# Fitting a minibinder to a tetratricopeptide repeat protein

The binder covers a mostly helical surface of a Leptotrichia tetratricopeptide repeat protein, where leucines and aromatic rings lie among asparagines and charged side chains.

Target sequence: MSSSHGNKGEKNKDKENLDNLMFLSNAYIAQKKYAELEKLFLPLAQKGMMQAQYLLALGYYHAGNPKEAERWAKKVLETAKKDNDADNIKIVNHLLDEIKNK

Starting binder, 87 residues: SREAKRSLYRSMLRVLDRYRAKGKNAPVLARHKRAIRRAARGDALPSEVMQAIFSDPDADEDVRDALLELLKEHILEQEREEERRRQ

Structure prediction before any mutation:
């Protein structure tokens, strides 16, 4: 998941936070700790953090829950389209394609 | 922030010291401590340090889990600070 290109404010600390979130997500997925991933990311996603919504969707996808993965990925897509964020539209459409092909 | 990262790294070193006291593999823990000290000196990203430690084939799963918990707490604290700034 790429960060927005900075038209909403400075992203240096946001990039560090994203890197940390991505590591944590990948670690939980590699360890198959899907409940821990959900416990961390669901509250952040519900608050509207798009990066958390994407990582939550990815976690559900790997956990074998495509319905929840699709639900959260579509929320990311809606936000990315509203913001004209072409990079994130491309990224989340790729995830949606992966979900459909499972 | 730099201060938050230094606090995280200090906490990681304290966790490793606890595991050393429990008799965990001292050479492996020493490697992890060196990586963390280097990161603290070079202002490296926590994700980079964690990647190096998690890539170590001899790393103890309990140690990995404890360090992962510290990273989680660091993220949640940064989010809490962000919320306070918005209020």
């Amino acid at each position: 998941m790429s960060s927005s290109h900075g038209n909403k404010g400075e992203k240096n600390k946001d990039k560090e936070n994203l890197d940390n979130l991505m590591f944590l997500s990948n670690a939980y997925i590699a360890q198959k700790k899907y409940a821990e991933l959900e416990k961390l990311f669901l509250p952040l996603a519900q608050k509207g953090m798009m990066q958390a919504q994407y990582l939550l969707a990815l976690g559900y996808y790997h956990a074998g829950n495509p319905k929840e993965a699709e639900r959260w990925a579509k929320k990311v897509l809606e936000t990315a389209k509203k913001d004209n964020d072409a990079d994130n539209i491309k990224i989340v459409n790729h995830l949606l394609d992966e979900i459909k092909n499972k | 922030s730099r201060e938050a990262k230094r606090s995280l790294y200090r906490s990681m070193l304290r966790v490793l010291d606890r595991y050393r006291a429990k008799g965990k593999n001292a050479p492996v823990l020493a490697r992890h401590k060196r990586a963390i000290r280097r990161a603290a000196r070079g202002d490296a990203l926590p994700s980079e340090v964690m990647q190096a430690i998690f890539s170590d084939p001899d790393a103890d799963e309990d140690v990995r889990d404890a360090l992962l918990e510290l990273l989680k707490e660091h993220i949640l604290e940064q989010e809490r600070e962000e919320e306070r700034r918005r209020q």

All structures and outcomes here come from evaluating computer-modelled interfaces, and none is measured. Each trial mutates the parent sequence, meaning the best binder so far, and mutations carry forward only where stated.

## Trial 1

Problem: Imagine changing P to V at position 46, L to Y at 71 and K to S at 72. How would affinity compare?

Solution: Predicted affinity is lower. Binder Y71 hydrogen-bonds to target N20 but leaves F23, while binder S72 hydrogen-bonds to target Y28 but leaves L24. The new polar bonds may not repay the lost hydrophobic packing.

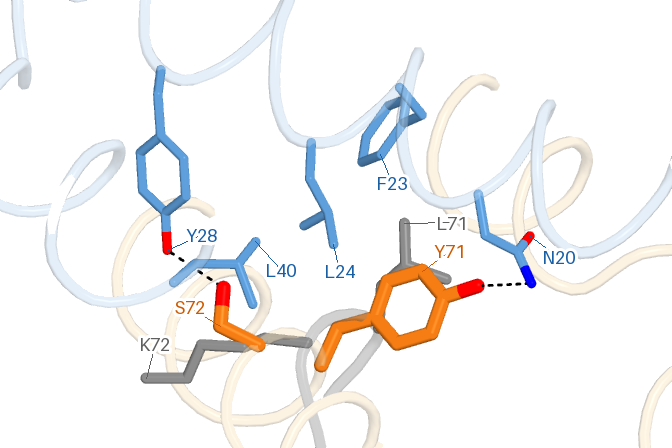
Mutations at 71 (L to Y) and 72 (K to S), old side chains gray and new orange, with target N20, F23, L24 and Y28 in blue. Throughout, dashed lines are the polar contacts of just the one model drawn; the text follows the consensus of the predictions, so the two can differ.

## Trial 2

Problem: Do Q to V at position 51, I to M at 75 and E to W at 83 disrupt association?

Solution: Yes, modelled association suffers. Binder V51 keeps target F23 and binder M75 extends to target N17, but tryptophan forfeits the salt bridge to target K47 and finds no steady partner.

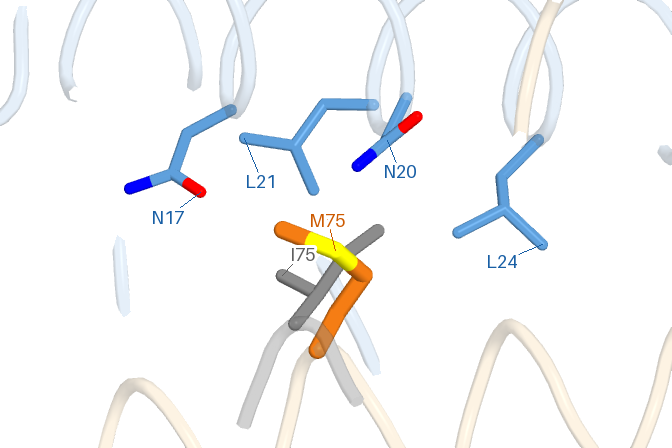
I to M at position 75, with target N17, N20, L21 and L24.

## Trial 3

Problem: Do P to E at position 46, E to M at 79 and E to R at 83 weaken binding?

Solution: Yes, predicted binding is far weaker. The variant cannot be placed reliably, so its contacts are unknown. Arginine might repel target K47, which the original glutamate attracts.

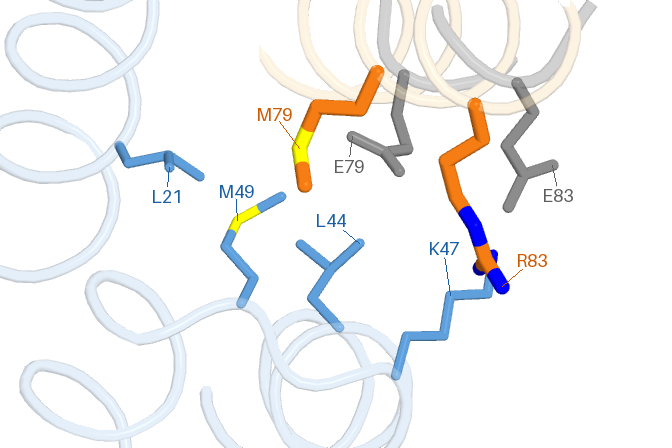
Mutations at 79 (E to M) and 83 (E to R), overlaid on the parent's pose near target L44 and K47.

## Trial 4

Problem: Would L to R at position 45, P to S at 46 and K to F at 72 raise or lower binding?

Solution: Lower binding is expected. Binder R45 gains a salt bridge to target D19 but approaches the like-charged target K15. Binder S46 hydrogen-bonds to target N20, and binder F72 trades target L24 for Y28 and K39. Added contacts need not mean a better fit.

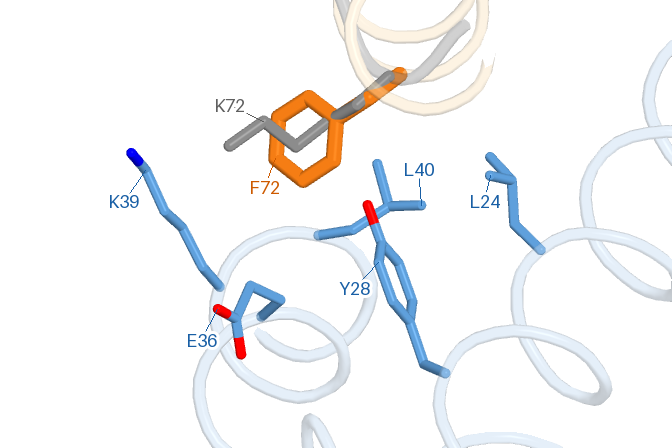
K to F at position 72, with target L24, Y28, K39 and L40.

## Trial 5

Problem: Imagine changing only Q to A at position 51 and L to Y at 71. How would affinity compare?

Solution: Computed affinity falls. Binder Y71 hydrogen-bonds to target N20, but binder S47 loses its backbone bond to that residue. The short binder A51 also gives up most of glutamine's contact with target F23.

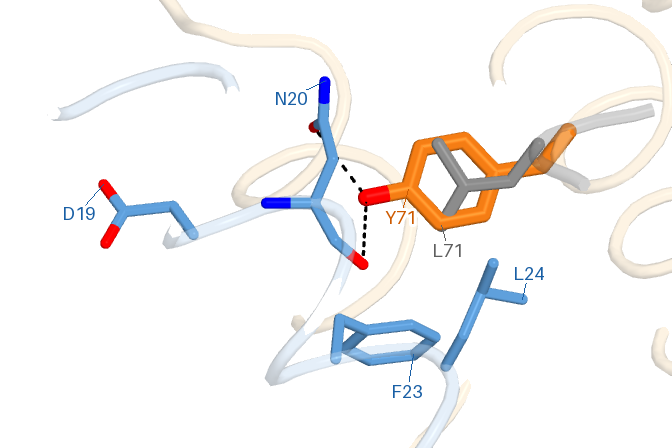
L to Y at position 71, with target N20, F23 and L24.

## Trial 6

Problem: Do L to V at position 71, L to I at 76 and R to I at 85 disrupt association?

Solution: Yes, severe disruption is predicted, and no dependable arrangement emerges to explain it. All three new residues branch near the backbone, which could destabilize the binder's fourth helix, where they sit.

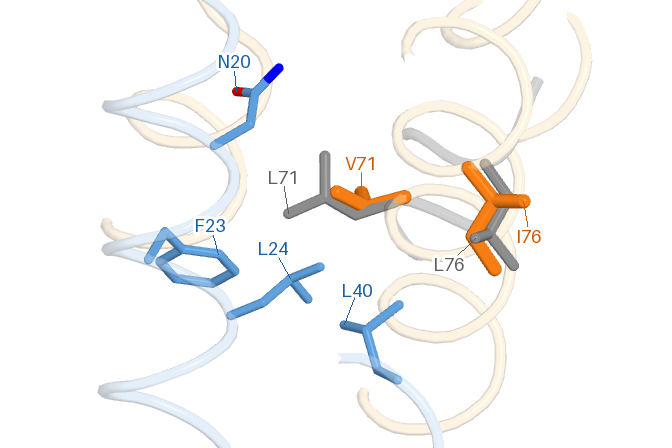
Mutations at 71 (L to V) and 76 (L to I), with target F23, L24 and L40.

## Trial 7

Problem: Do L to F at position 71, K to A at 72 and E to L at 79 weaken binding?

Solution: No, they strengthen predicted binding, and all three enter the parent sequence. Binder F71 adds target L24 to its contacts with N20 and F23, while the small binder A72 retains target L24. Binder L79 keeps target L44 and gains N17 and M49. Replacing two charges with nonpolar groups plausibly suits this leucine-rich surface, though no single mutation can be credited.

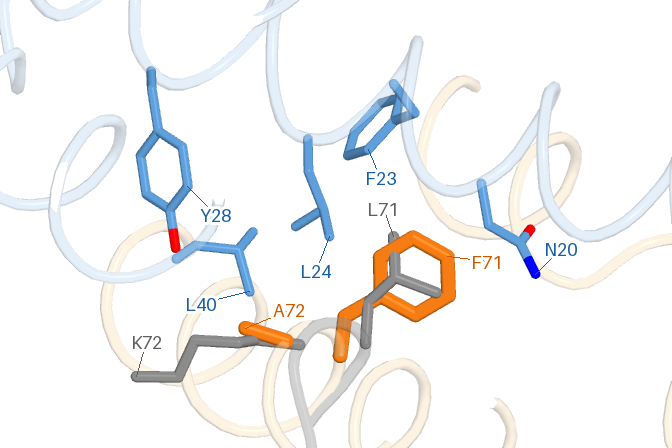
Mutations at 71 (L to F) and 72 (K to A), with target N20, F23 and L24.

## Trial 8

Problem: Would F to K at position 71 and E to V at 83 raise or lower binding?

Solution: Much lower binding is expected, with no trustworthy model of the complex. Lysine would put a charge beside the hydrophobic target F23 and L24, and valine cannot form a salt bridge with target K47.

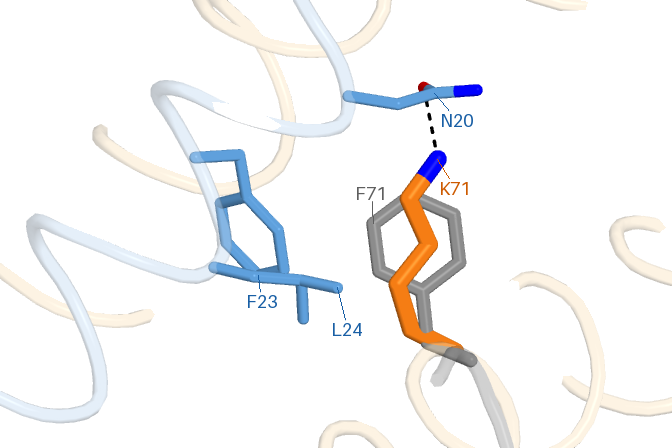
F to K at position 71, with target N20, F23 and L24.

## Trial 9

Problem: Imagine changing L to V at position 79 and E to D at 83. How would affinity compare?

Solution: Predicted affinity drops. Binder V79 keeps target M49 but loses N17 and L44, and binder D83 no longer pairs with target K47. Both mutations preserve chemical character while shortening the side chain, suggesting that reach matters.

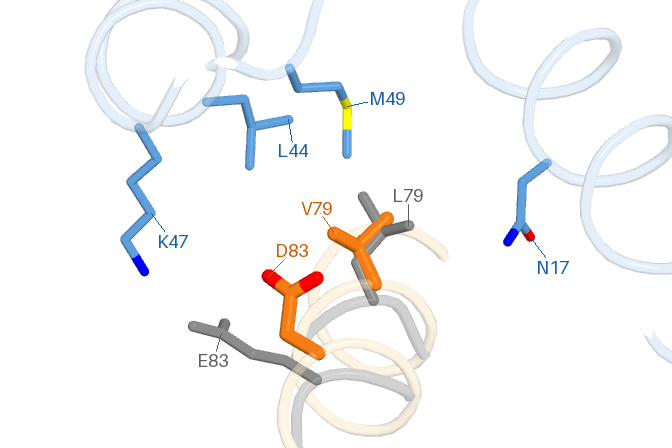
Mutations at 79 (L to V) and 83 (E to D), with target N17, L44, K47 and M49.

## Trial 10

Problem: Do H to Y at position 74 and I to V at 75 disrupt association?

Solution: No, modelled association improves, and both join the parent sequence. Binder Y74 only grazes target N20, where histidine has no steady contact. Binder V75 keeps isoleucine's partners, target N20, L21 and L24. Binder L79 now reaches target L21, perhaps because valine leaves room, and binder R85 forms a salt bridge with target E10.

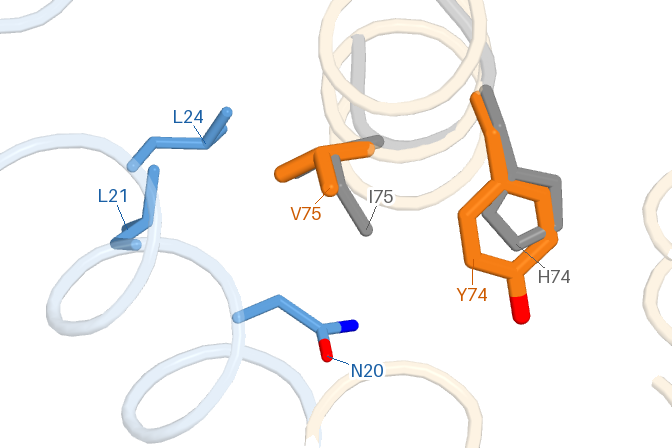
Mutations at 74 (H to Y) and 75 (I to V), with target N20, L21 and L24.

## Trial 11

Problem: Do S to Y at position 47 and F to W at 71 weaken binding?

Solution: Yes, predicted binding weakens greatly. Binder Y47 gains target F23, but binder W71 loses target N20. Contacts elsewhere with target E16, A27 and K47 vanish, suggesting that the added bulk shifts the binder.

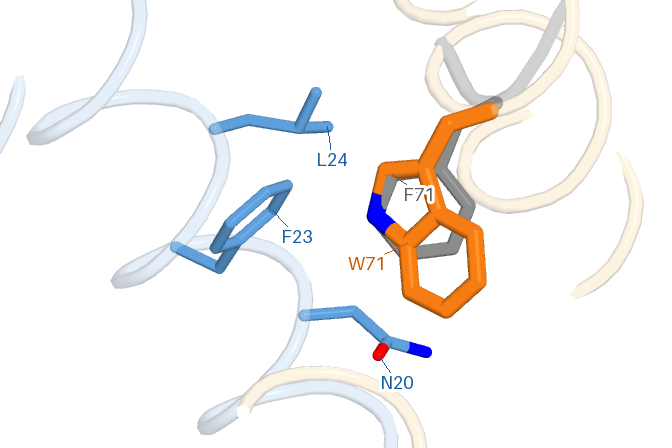
F to W at position 71, with target N20, F23 and L24.

## Trial 12

Problem: Would D to E at position 65, F to W at 71 and R to V at 85 raise or lower binding?

Solution: A large drop is expected. Binder E65 still pairs with target K33, and binder W71 keeps phenylalanine's partners. However, binder V85 loses the bridge to target E10, and contacts with target E16 and D19 disappear. Tryptophan may again be too large.

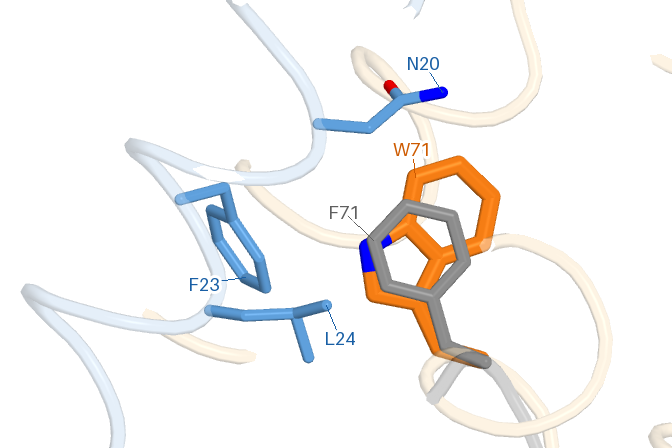
F to W at position 71, beside target N20, F23 and L24.

## Trial 13

Problem: Imagine changing Q to W at position 51, D to Y at 65 and A to G at 72. How would affinity compare?

Solution: Computed affinity is lower. Binder W51 adds target N26, but binder Y65 rests against target K33 without aspartate's salt bridge. Binder G72 scarcely reaches target L24 and may loosen its own helix.

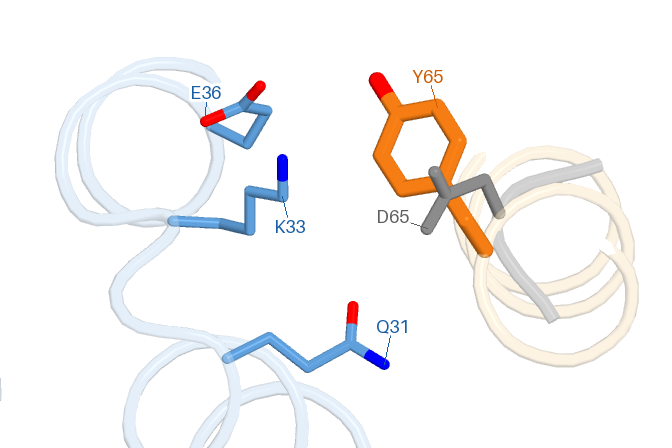
D to Y at position 65, with target Q31, K33 and E36.

## Trial 14

Problem: Do K to R at position 5, F to Y at 54 and A to S at 72 disrupt association?

Solution: Yes, disruption is predicted. All three retain their partners, and binder Y54 adds a hydrogen bond to target Q31. Apart from binder S47 leaving target D19, the contacts offer little explanation.

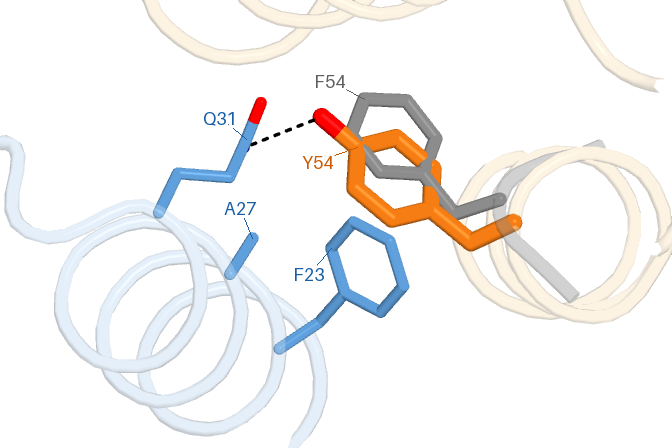
F to Y at position 54, with target F23, A27 and Q31.

## Trial 15

Problem: Do L to P at position 45 and F to L at 71 weaken binding?

Solution: No, predicted binding looks unaffected, and the parent sequence stays. Binder L71 covers target N20, F23 and L24 as phenylalanine does, so a ring seems optional. Binder P45 largely releases target E16, and the bridge to target K47 lapses, without evident net cost.

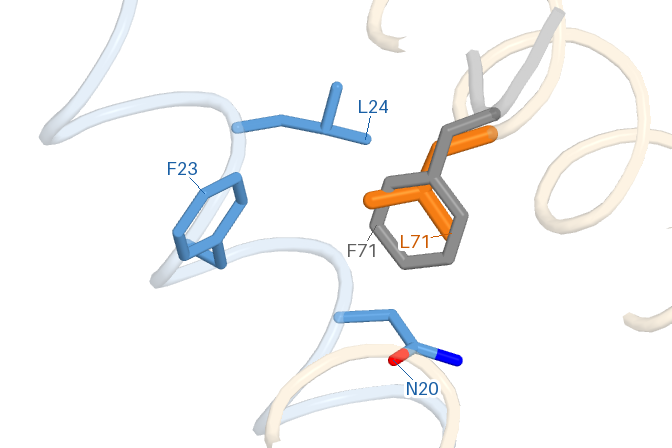
F to L at position 71, with target N20, F23 and L24.

## Trial 16

Problem: Would A to G at position 72 and V to F at 75 raise or lower binding?

Solution: Lower binding is expected. Binder F75 spreads to target N17 and L44, while binder L79 loses target N17 and L21, as though the neighbours compete for space. Glycine also removes the methyl group lying against target L24.

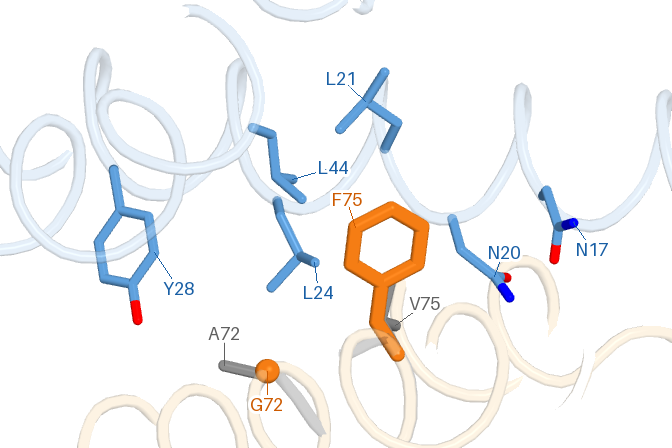
Mutations at 72 (A to G) and 75 (V to F), with target N17, L21, L24 and L44.

## Trial 17

Problem: Imagine changing K to R at position 22 and R to L at 64. How would affinity compare?

Solution: Predicted affinity is comparable. Before and after, binder position 22 has no steady partner and position 64 merely brushes target Q31, so the interface hardly changes.

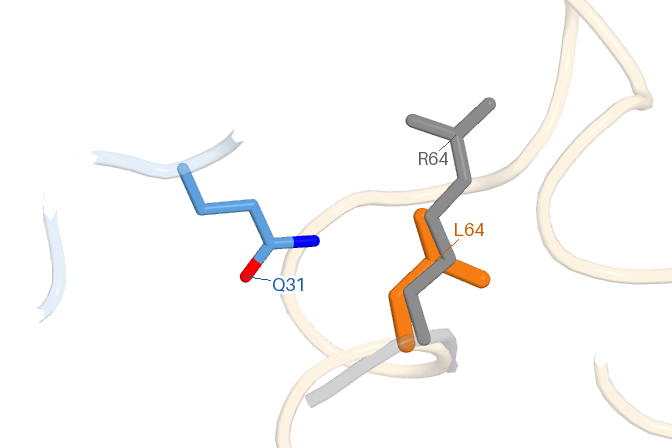
R to L at position 64, with target Q31.

## Trial 18

Problem: Do S to A at position 47 and L to P at 76 disrupt association?

Solution: No, modelled association is about the same. Binder A47 keeps target D19 and gains packing and a backbone hydrogen bond with target N20. This may offset binder P76, which nearly loses target L40 and could strain its helix.

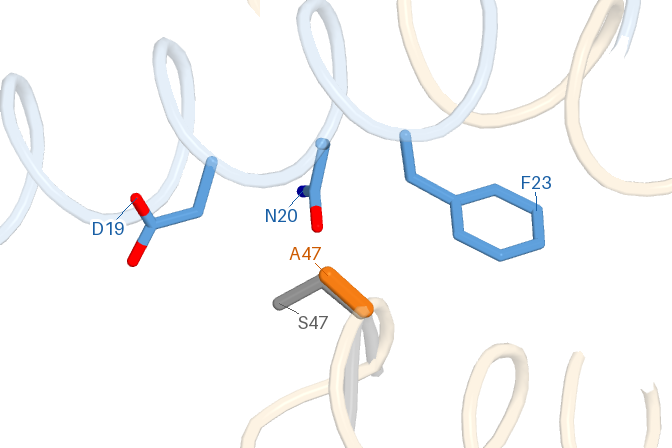
S to A at position 47, with target D19, N20 and F23.

## Trial 19

Problem: Do M to Q at position 50, D to N at 65 and V to M at 75 weaken binding?

Solution: Yes, predicted binding is far weaker. The polar binder Q50 abandons target F23, and binder N65 reduces the salt bridge with target K33 to a hydrogen bond. Binder M75 adds target N17, but contacts elsewhere with target E16, D19 and A27 are lost.

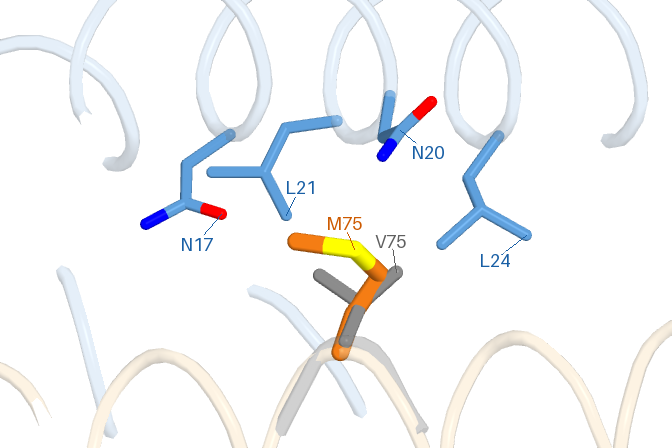
V to M at position 75, with target N17, N20, L21 and L24.

## What this target wants

The best design comes from trial 10. It carries the new residues F71, A72, Y74, V75 and L79, and is predicted to bind far better than the start, with a confidently modelled interface.

Final sequence: SREAKRSLYRSMLRVLDRYRAKGKNAPVLARHKRAIRRAARGDALPSEVMQAIFSDPDADEDVRDALLELFAEYVLEQLREEERRRQ

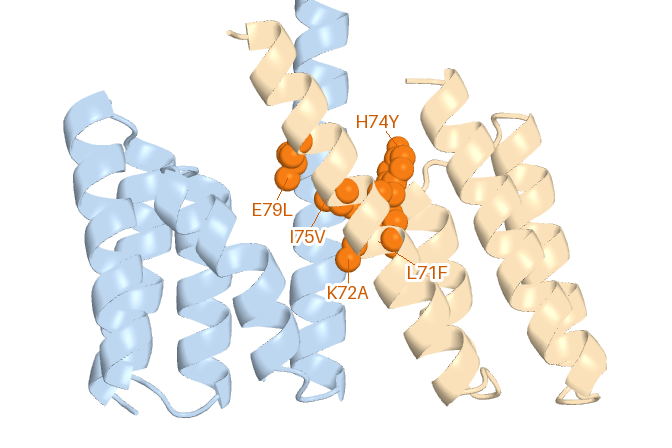
The final complex, target pale blue and binder pale orange, with side chains that differ from the start as orange spheres.

Because mutations come in groups, individual preferences are inferences. The predictions favor a nonpolar face on the binder's fourth helix, laid over target N20, L21, F23, L24 and L44: phenylalanine or leucine at 71, alanine at 72, valine at 75 and leucine at 79. Alongside, binder M50, Q51 and F54 cover target F23, and binder L68 meets target A27 and Y28.

Around that core, they favor keeping complementary charges, with binder K5, D65, E83 and R85 facing target E16, K33, K47 and E10, respectively. They disfavor variants with tryptophan, tyrosine, valine or lysine at 71, glycine, serine or phenylalanine at 72, or methionine or phenylalanine at 75. Overall, they favor nonpolar side chains sized to their space over extra bulk or additional hydrogen bonds.